# Fitting a nanobody to the helix and strand surface of YgiN

An exposed helix poses a mixed chemical problem: a binder must cover its nonpolar side chains while accommodating the charged and polar groups between them. On the quinol monooxygenase YgiN from Bacteroidota, such a helix runs into a loop and neighbouring strands, and the binder considered here is a nanobody. All structures and changes in binding come from computation, not experiment.

Target sequence: MIQSKENIVITATYQVGEENLPVVLELLRQVQSLSVLESGCMYYQAHQTMENPGEIFLYEIYENEKALNQHRLSQHFQEIVVQQIVPLLQSRNVSILKPII

Starting nanobody: QVQLVESGGGLVQAGGSLRLSCAASGYVEDFYVMGWFRQAPGKEREGVAAMQLSDEIPLYADSVKGRFTISRDKGKNTVYLQMDSLKPEDTATYYCAAKGPDPDLNSKSHWGQGTQVTVSS

Modelled complex:
């Protein structure tokens, strides 16, 4: 899991209306498949809340800040997350975290 | 030690077809995901196609949808990229990448050396 204090952890919560949920889930599948192939991506998993299917939680770990920047500049982040997923969300909350211990 | 070896690149005229293959050499467990990336001179590396091997559901970049098909041999860590209706803008070095056997945080993705695809007008 966490291997260094240089690692960067991302958490994100998306709220998605029922109409858009199927397309957002498919787009997340695409983004996850390409993100885990990034050499600096240590973990990428989208989760769906069991009692509230419109609530999605992302947990991501990058080796360091450079790896996070490479993810955010990637074509799959820009074209899928920014251009296609985000406009379909009711809300998006992202936290950038560093390991303490 | 795992190595990914791409093959099938070459020179082809626009409208033509090529089939790339990527095989793991050495001792290999099943990968979680395999995919194809490409890099043209002066451009950043971009994802082209990928597939989680457990369900074999493919994904494609918009620029190649309907023209490229990713596939695999059942039960093997080998993937193919069938490239049809090739255009000059498809000219690039094509790389295979894989991660596995799980989305395990302690494993890095593996990358091949790349194979050149050149599409002439």
């Amino acid at each position: 899991m966490i291997q260094s204090k240089e690692n960067i952890v991302i958490t994100a919560t998306y709220q998605v209306g029922e109409e858009n949920l199927p397309v957002v889930l498919e787009l997340l599948r695409q983004v996850q498949s390409l993100s885990v192939l990034e050499s600096g991506c240590m973990y990428y998993q989208a989760h769906q809340t069991m009692e509230n299917p419109g609530e999605i939680f992302l947990y991501e770990i990058y080796e360091n800040e450079k790896a996070l920047n490479q993810h955010r500049l990637s074509q799959h982040f820009q074209e899928i997350v920014v251009q296609q997923i985000v406009p379909l969300l009711q809300s998006r909350n992202v936290s950038i975290l560093k390991p303490i211990i | 030690q795992v190595q990914l070896v791409e093959s099938g690149g070459g020179l082809v005229q626009a409208g033509g077809s090529l089939r790339l293959s990527c095989a793991a050499s050495g001792y290999v467990e099943d990968f979680y995901v395999m995919g194809w990336f490409r890099q043209a001179p002066g451009k950043e590396r971009e994802g082209v196609a990928a597939m989680q091997l457990s369900d074999e559901i493919p994904l494609y970049a918009d620029s190649v949808k309907g023209r490229f098909t990713i596939s695999r041999d059942k039960g093997k860590n080998t993937v193919y990229l069938q490239m049809d209706s090739l255009k000059p803008e498809d000219t690039a070095t094509y790389y295979c990448a894989a991660k596995g056997p799980d989305p395990d945080l302690n494993s890095k993705s593996h990358w091949g050396q790349g194979t050149q695809v050149t599409v002439s007008s």

Numbering is sequential along each chain, not by an antibody scheme. Residues are the nanobody's unless marked as the target's. Each round edits the reference, the best design so far, and is compared with it.

## CDR1 and CDR3 around target V36 and L37

The first round tests Y32V+K99D+P103Q. Y32 hydrogen-bonds to target Q32, both Y32 and K99 rest against target V36, and P103 has no lasting contact. For binding, the combination is predicted to be detrimental. No reliable pose emerges. Shortening both side chains on target V36 may uncover it, but the edits cannot be separated.

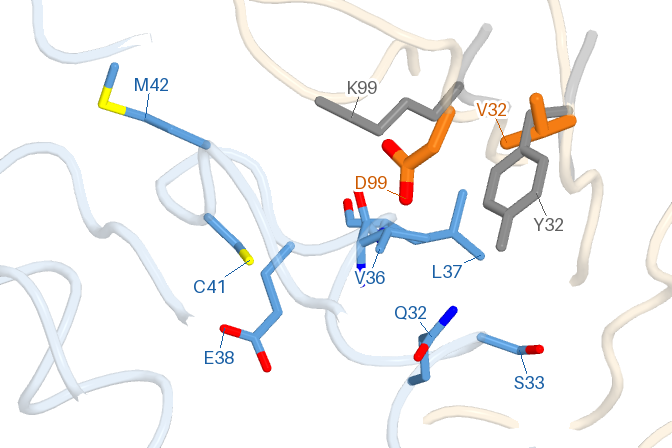
K99D and Y32V on the earlier pose near target Q32, V36 and M42, with old side chains gray, new ones orange and target residues blue. Throughout, dashed lines are the polar contacts of just the one model drawn; only those that persist from model to model count as bonds in the text.

G35L enlarges a CDR1 glycine that grazes target L37. The predicted outcome is a loss of affinity. The variant has no dependable pose, perhaps because there is no room here for a side chain.

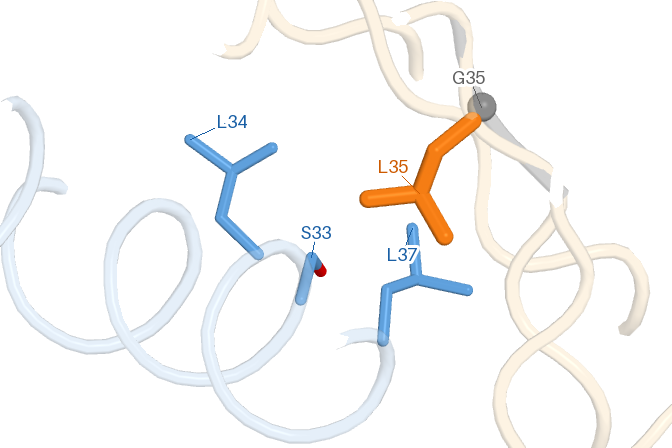
G35L on the earlier pose, beside target S33, L34 and L37.

K99Q alone replaces the CDR3 lysine lying on target V36. For this variant, the computed strength of binding shrinks. Its placement is uncertain, which suggests that lysine's length or charge matters.

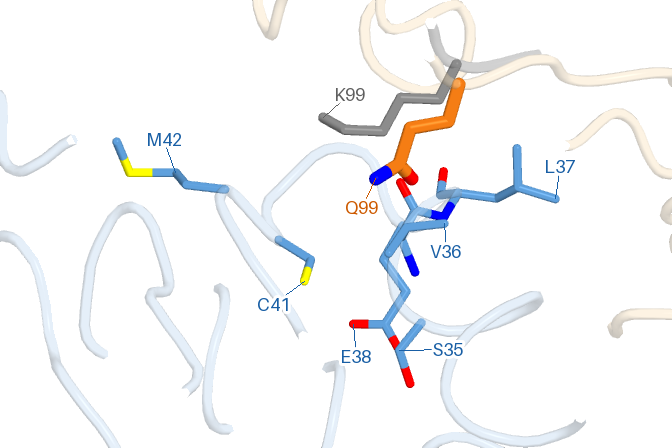
K99Q on the earlier pose, near target V36, C41 and M42.

## CDR3 and the target strands

D104L+K108Y removes two CDR3 charges; D104 has no stable partner, and K108 only brushes target E63. The pair is predicted to be detrimental to binding. No convincing complex forms, and such sparse contacts do not explain why.

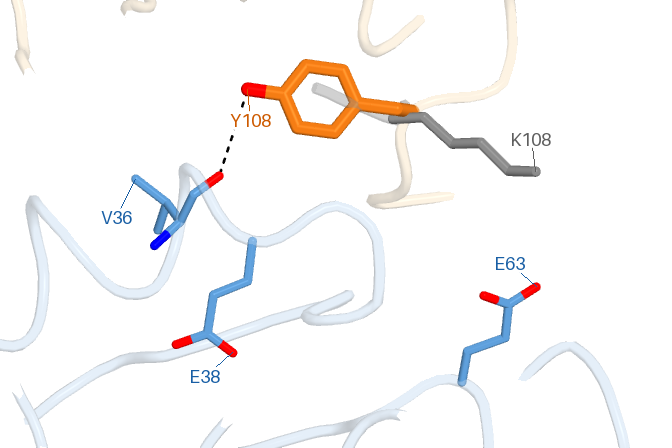
K108Y with target V36, E38 and E63.

In N106Y+S109A, the asparagine scarcely reaches target M1, while the serine lies against target L37 and hydrogen-bonds to its backbone. The prediction is a large gain of affinity, and this variant becomes the reference. Y106 packs against target I2, Y43 and I61, and A109 keeps the L37 contact without the hydrogen bond. K99 and S107 gain hydrogen bonds to the target M42 backbone. An aromatic ring on nonpolar strand residues plausibly anchors the loop, although neither edit is tested alone.

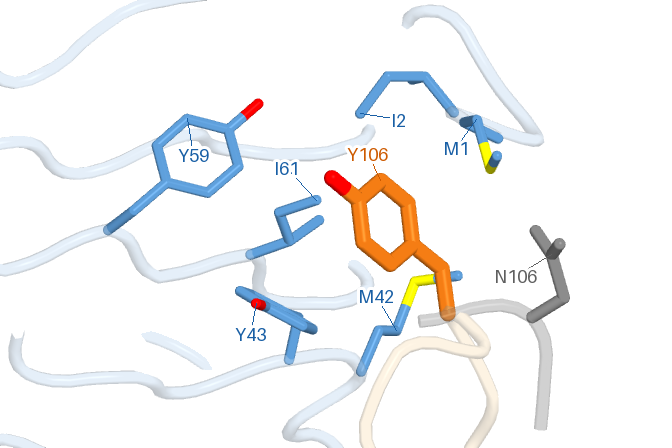
N106Y near target I2, Y43 and I61, with the old binder laid onto the new pose.

M34I+K108Y alters a CDR1 methionine at the fringe of target L37 and a lysine that now forms a salt bridge with target E63. Modelled binding weakens sharply. No pose can be trusted. Tyrosine cannot keep the salt bridge, though M34I may also contribute.

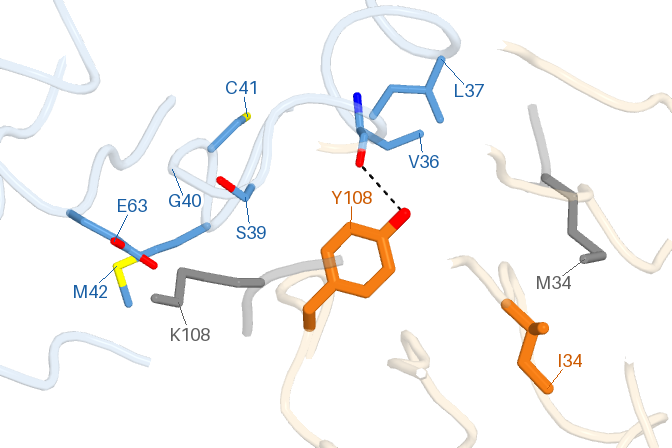
K108Y and M34I with target L37, M42 and E63.

P103R+S107T changes a proline just touching target Y43 and the serine whose backbone pairs with target M42. The edits are predicted to be beneficial and are carried forward. R103 hydrogen-bonds to target Q45, and T107 keeps the backbone pairing. L105 gains target I61 and Y106 gains target N7 and M42, while K99 loses its hydrogen bond and K108 its packing. Arginine's reach may help, as may threonine's preference for an extended backbone.

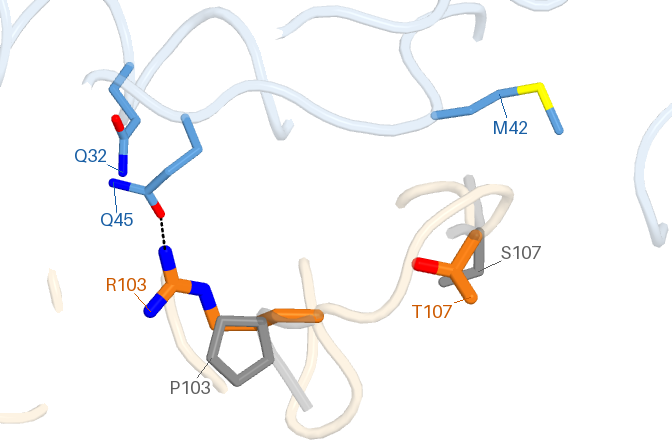
S107T and P103R with target Q32, M42 and Q45.

## Contacts across the three loops

D55S+K99T+Y106F edits the CDR2 salt bridge to target R29, the lysine on target V36, and the tyrosine contacting target Q3, N7, M42 and I61. A large loss of affinity is predicted. The model finds no secure pose. Each edit alters an engaged residue, so none can be singled out.

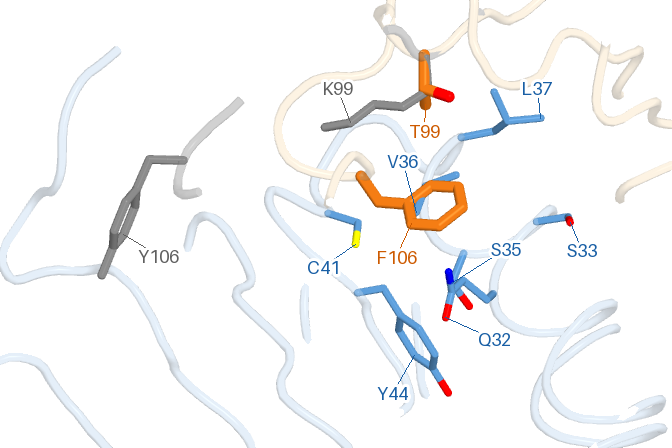
Y106F and K99T on the earlier pose, with target Q32, V36 and C41.

I57F+K99R enlarges a CDR2 residue marginally touching target R29 and the lysine on target V36. Computed binding strength falls steeply. F57 lies against target E26 and R29, and R99 keeps V36 while hydrogen-bonding to the backbone of target V36, C41 and M42. However, T107 loses its pairing with target M42, and V33 leaves target V36. Arginine may compete for the backbone that CDR3 uses; new hydrogen bonds are no guarantee of improvement.

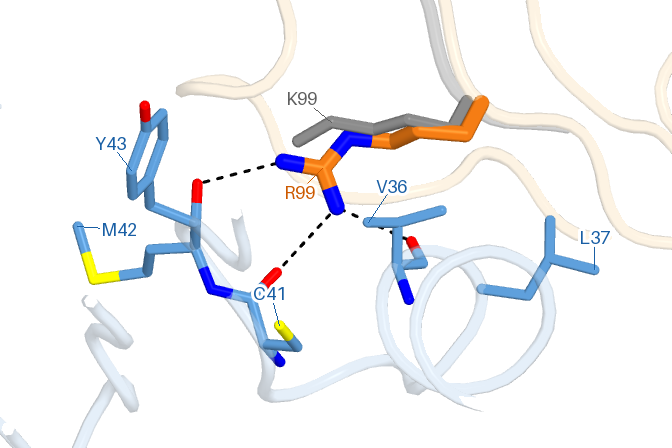
K99R with target V36, C41 and M42.

Y32H+Y106F replaces the tyrosine on target Q32 and V36 and the tyrosine spanning target Q3, N7, M42 and I61. The predicted effect on binding is detrimental. H32 makes no lasting contact, and F106 retains only target I61. Q52 and R103 lose their hydrogen bonds and L105 leaves target I61, although I57 and K99 gain contacts. The Y106 hydroxyl may help seat its ring, but Y32H confounds that reading.

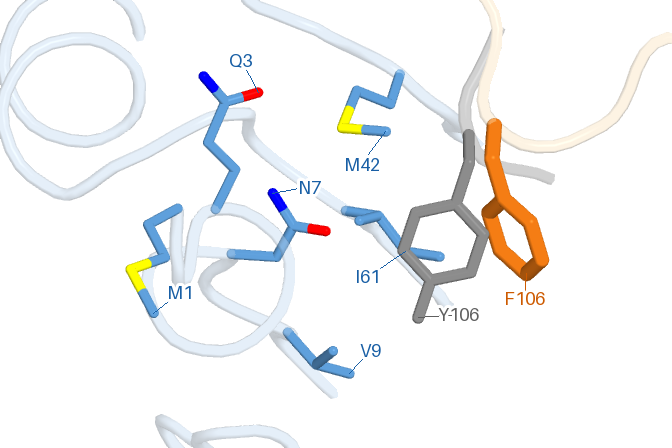
Y106F with target Q3, N7, M42 and I61.

D104E+L105Q changes an aspartate skimming target M42 and Y43 and a leucine resting on target Y43, Y59 and I61. The expected result is a loss of affinity. Neither new residue holds a contact. R103 loses target Q45 and Y106 loses target Q3 and N7, while K99 and K108 recover contacts. A polar amide probably suits this nonpolar patch poorly.

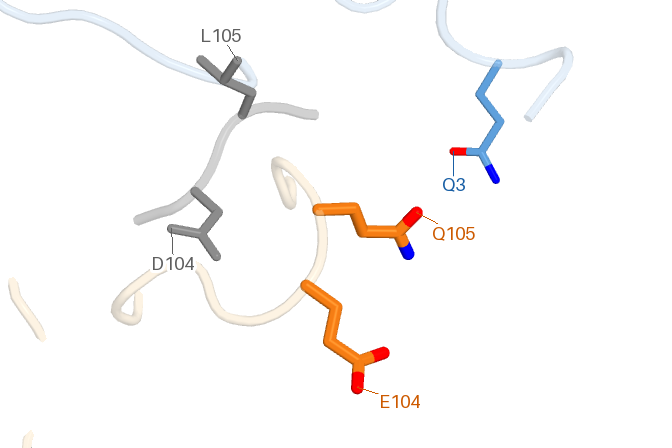
L105Q and D104E with target Q3, the old binder laid onto the new pose.

## Around the middle and end of the target helix

A98L enlarges a CDR3 alanine in glancing contact with target L37. Predicted binding strength shrinks greatly. The nanobody adopts a different pose, in which L98 has no steady partner. The extra bulk may disturb the base of the loop.

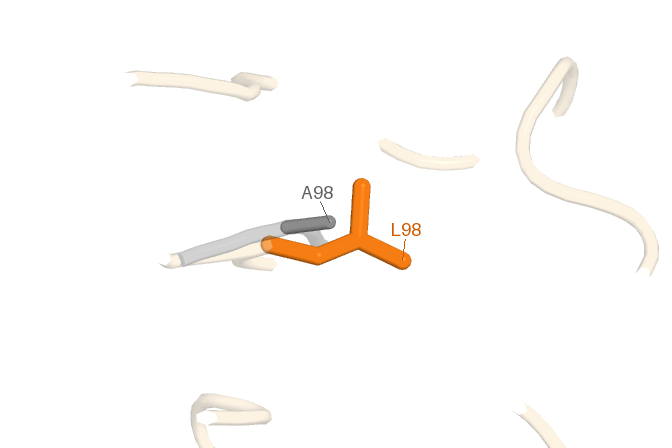
A98L, with the old binder laid onto the new pose and no target residue close enough to draw.

G35S adds a small polar side chain to the glycine bordering target L37. It is predicted to be strongly detrimental. As with leucine, no reliable pose results, suggesting that the position needs glycine's minimal size or backbone freedom.

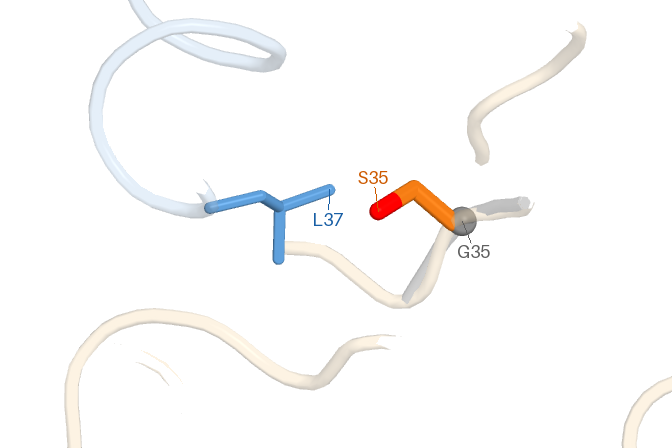
G35S on the earlier pose, beside target L37.

Q52K+L105W replaces the CDR2 glutamine hydrogen-bonded to target S33 and the leucine on target Y43, Y59 and I61. The computed outcome is a large loss of affinity. The complex cannot be placed with confidence. Either the new charge or tryptophan's bulk could be responsible.

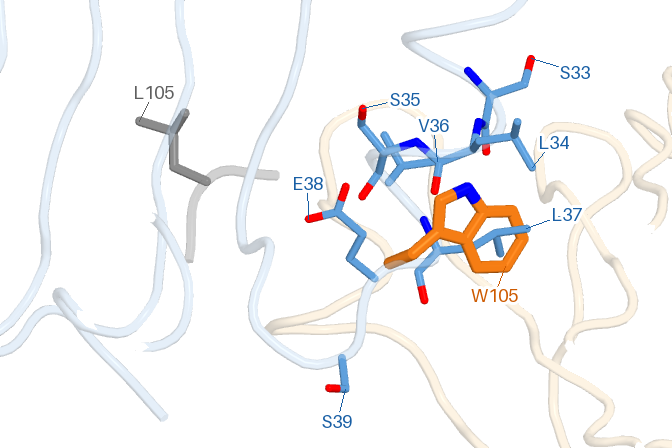
L105W on the earlier pose, with target S33, V36 and L37.

V33I adds a carbon to the CDR1 valine seated on target S33, V36 and L37. Modelled binding strength grows, and the variant becomes the reference. I33 keeps the same partners and K108 packs against target E63 again, while Y32 loses its contacts and Q52 its hydrogen bond. Isoleucine probably fills this nonpolar space better, enough to outweigh those losses.

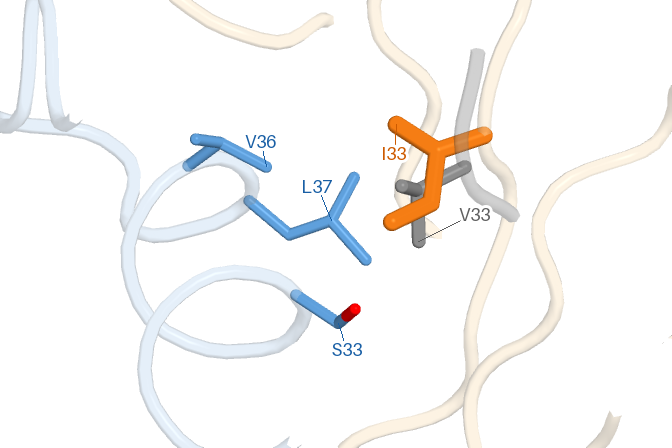
V33I with target S33, V36 and L37.

A98D puts a charge on the alanine at the edge of target L37. For binding, it is predicted to be highly detrimental. No credible pose remains. Since leucine also fares badly, limited space is a simpler explanation than charge alone.

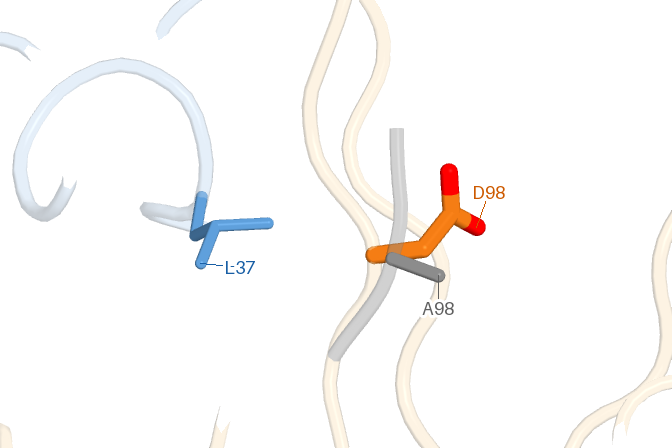
A98D on the earlier pose, beside target L37.

## CDR2 beside target E26 and R29

I57R+L59V+L105I edits an isoleucine grazing target R29, a leucine on target Q30 and L34, and a leucine now touching only target Y43. A gain of affinity is predicted, and all three edits are kept. R57 forms a salt bridge with target E26 and lies along target R29 despite their like charges. V59 keeps leucine's partners, while I105 merely brushes target M42. A50 gains target S33 and L34, and W111 gains target E38. The salt bridge and a closer fit around the smaller valine are both plausible causes.

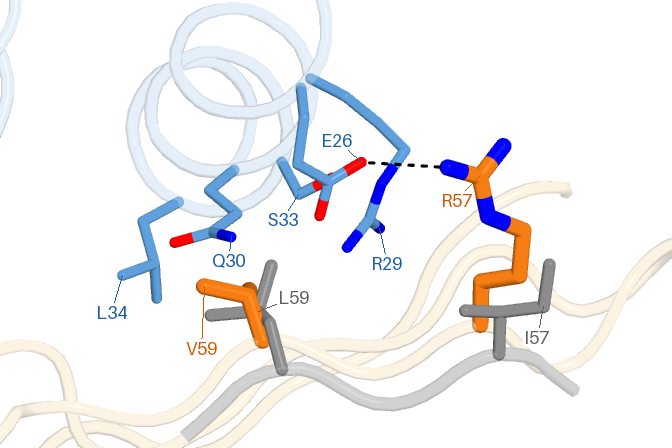
L59V and I57R with target E26, R29, Q30 and L34.

R57M+P58G+A98L changes the arginine paired with target E26, the proline whose backbone hydrogen-bonds to target R29, and the alanine beside target L37. Computed binding weakens markedly. M57 keeps only target R29, and G58 and L98 hold no contacts. The pose shifts: F37, G47 and V59 find new partners, but I33 leaves target S33 and L37, and E46 leaves target Q75. A98L was already damaging alone, so the cost of the CDR2 edits is unresolved.

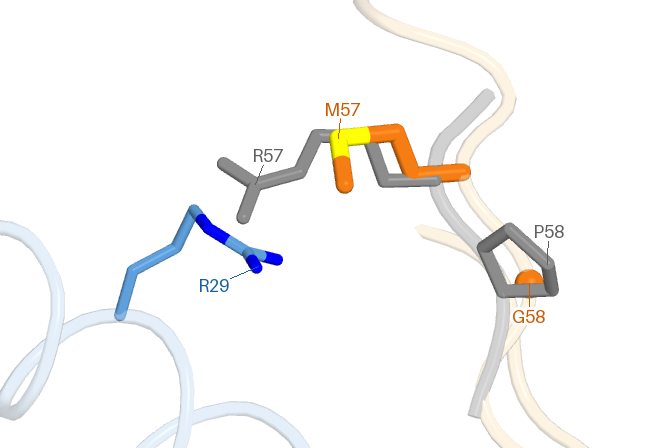
R57M and P58G near target R29, with the old binder laid onto the new pose.

## What the target asks of a binder

The best design is the reference from round 17, carrying V33I+I57R+L59V+P103R+L105I+N106Y+S107T+S109A. Its interface is modelled with confidence, and it is predicted to bind far better than the starting nanobody.

Final nanobody: QVQLVESGGGLVQAGGSLRLSCAASGYVEDFYIMGWFRQAPGKEREGVAAMQLSDERPVYADSVKGRFTISRDKGKNTVYLQMDSLKPEDTATYYCAAKGPDRDIYTKAHWGQGTQVTVSS

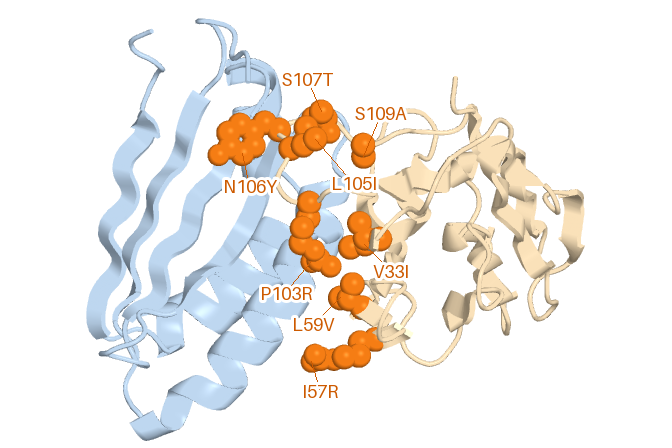
The whole final complex, with the target pale blue, the binder pale orange and side chains that differ from the start as orange spheres.

The predictions favor close nonpolar packing around target L34, V36 and L37, supplied by I33, F37, A50, V59, A97 and A109. Along the target strands, they favor tyrosine at 106 against target Y43 and I61, T107 in backbone pairing with target M42, and lysine at 99 reaching the same backbone. At the rim, they favor positive side chains at 57 and 108, opposite target E26 and E63. Several of these preferences rest on combined edits or modelled contacts alone.

The clearest things to avoid, each supported by single edits, are a side chain at G35, enlargement of A98 and glutamine at 99; other replacements for K99 also fare poorly in combination. With less certainty, the predictions disfavor tyrosine at 108, phenylalanine at 106, and a polar or very bulky residue at 105.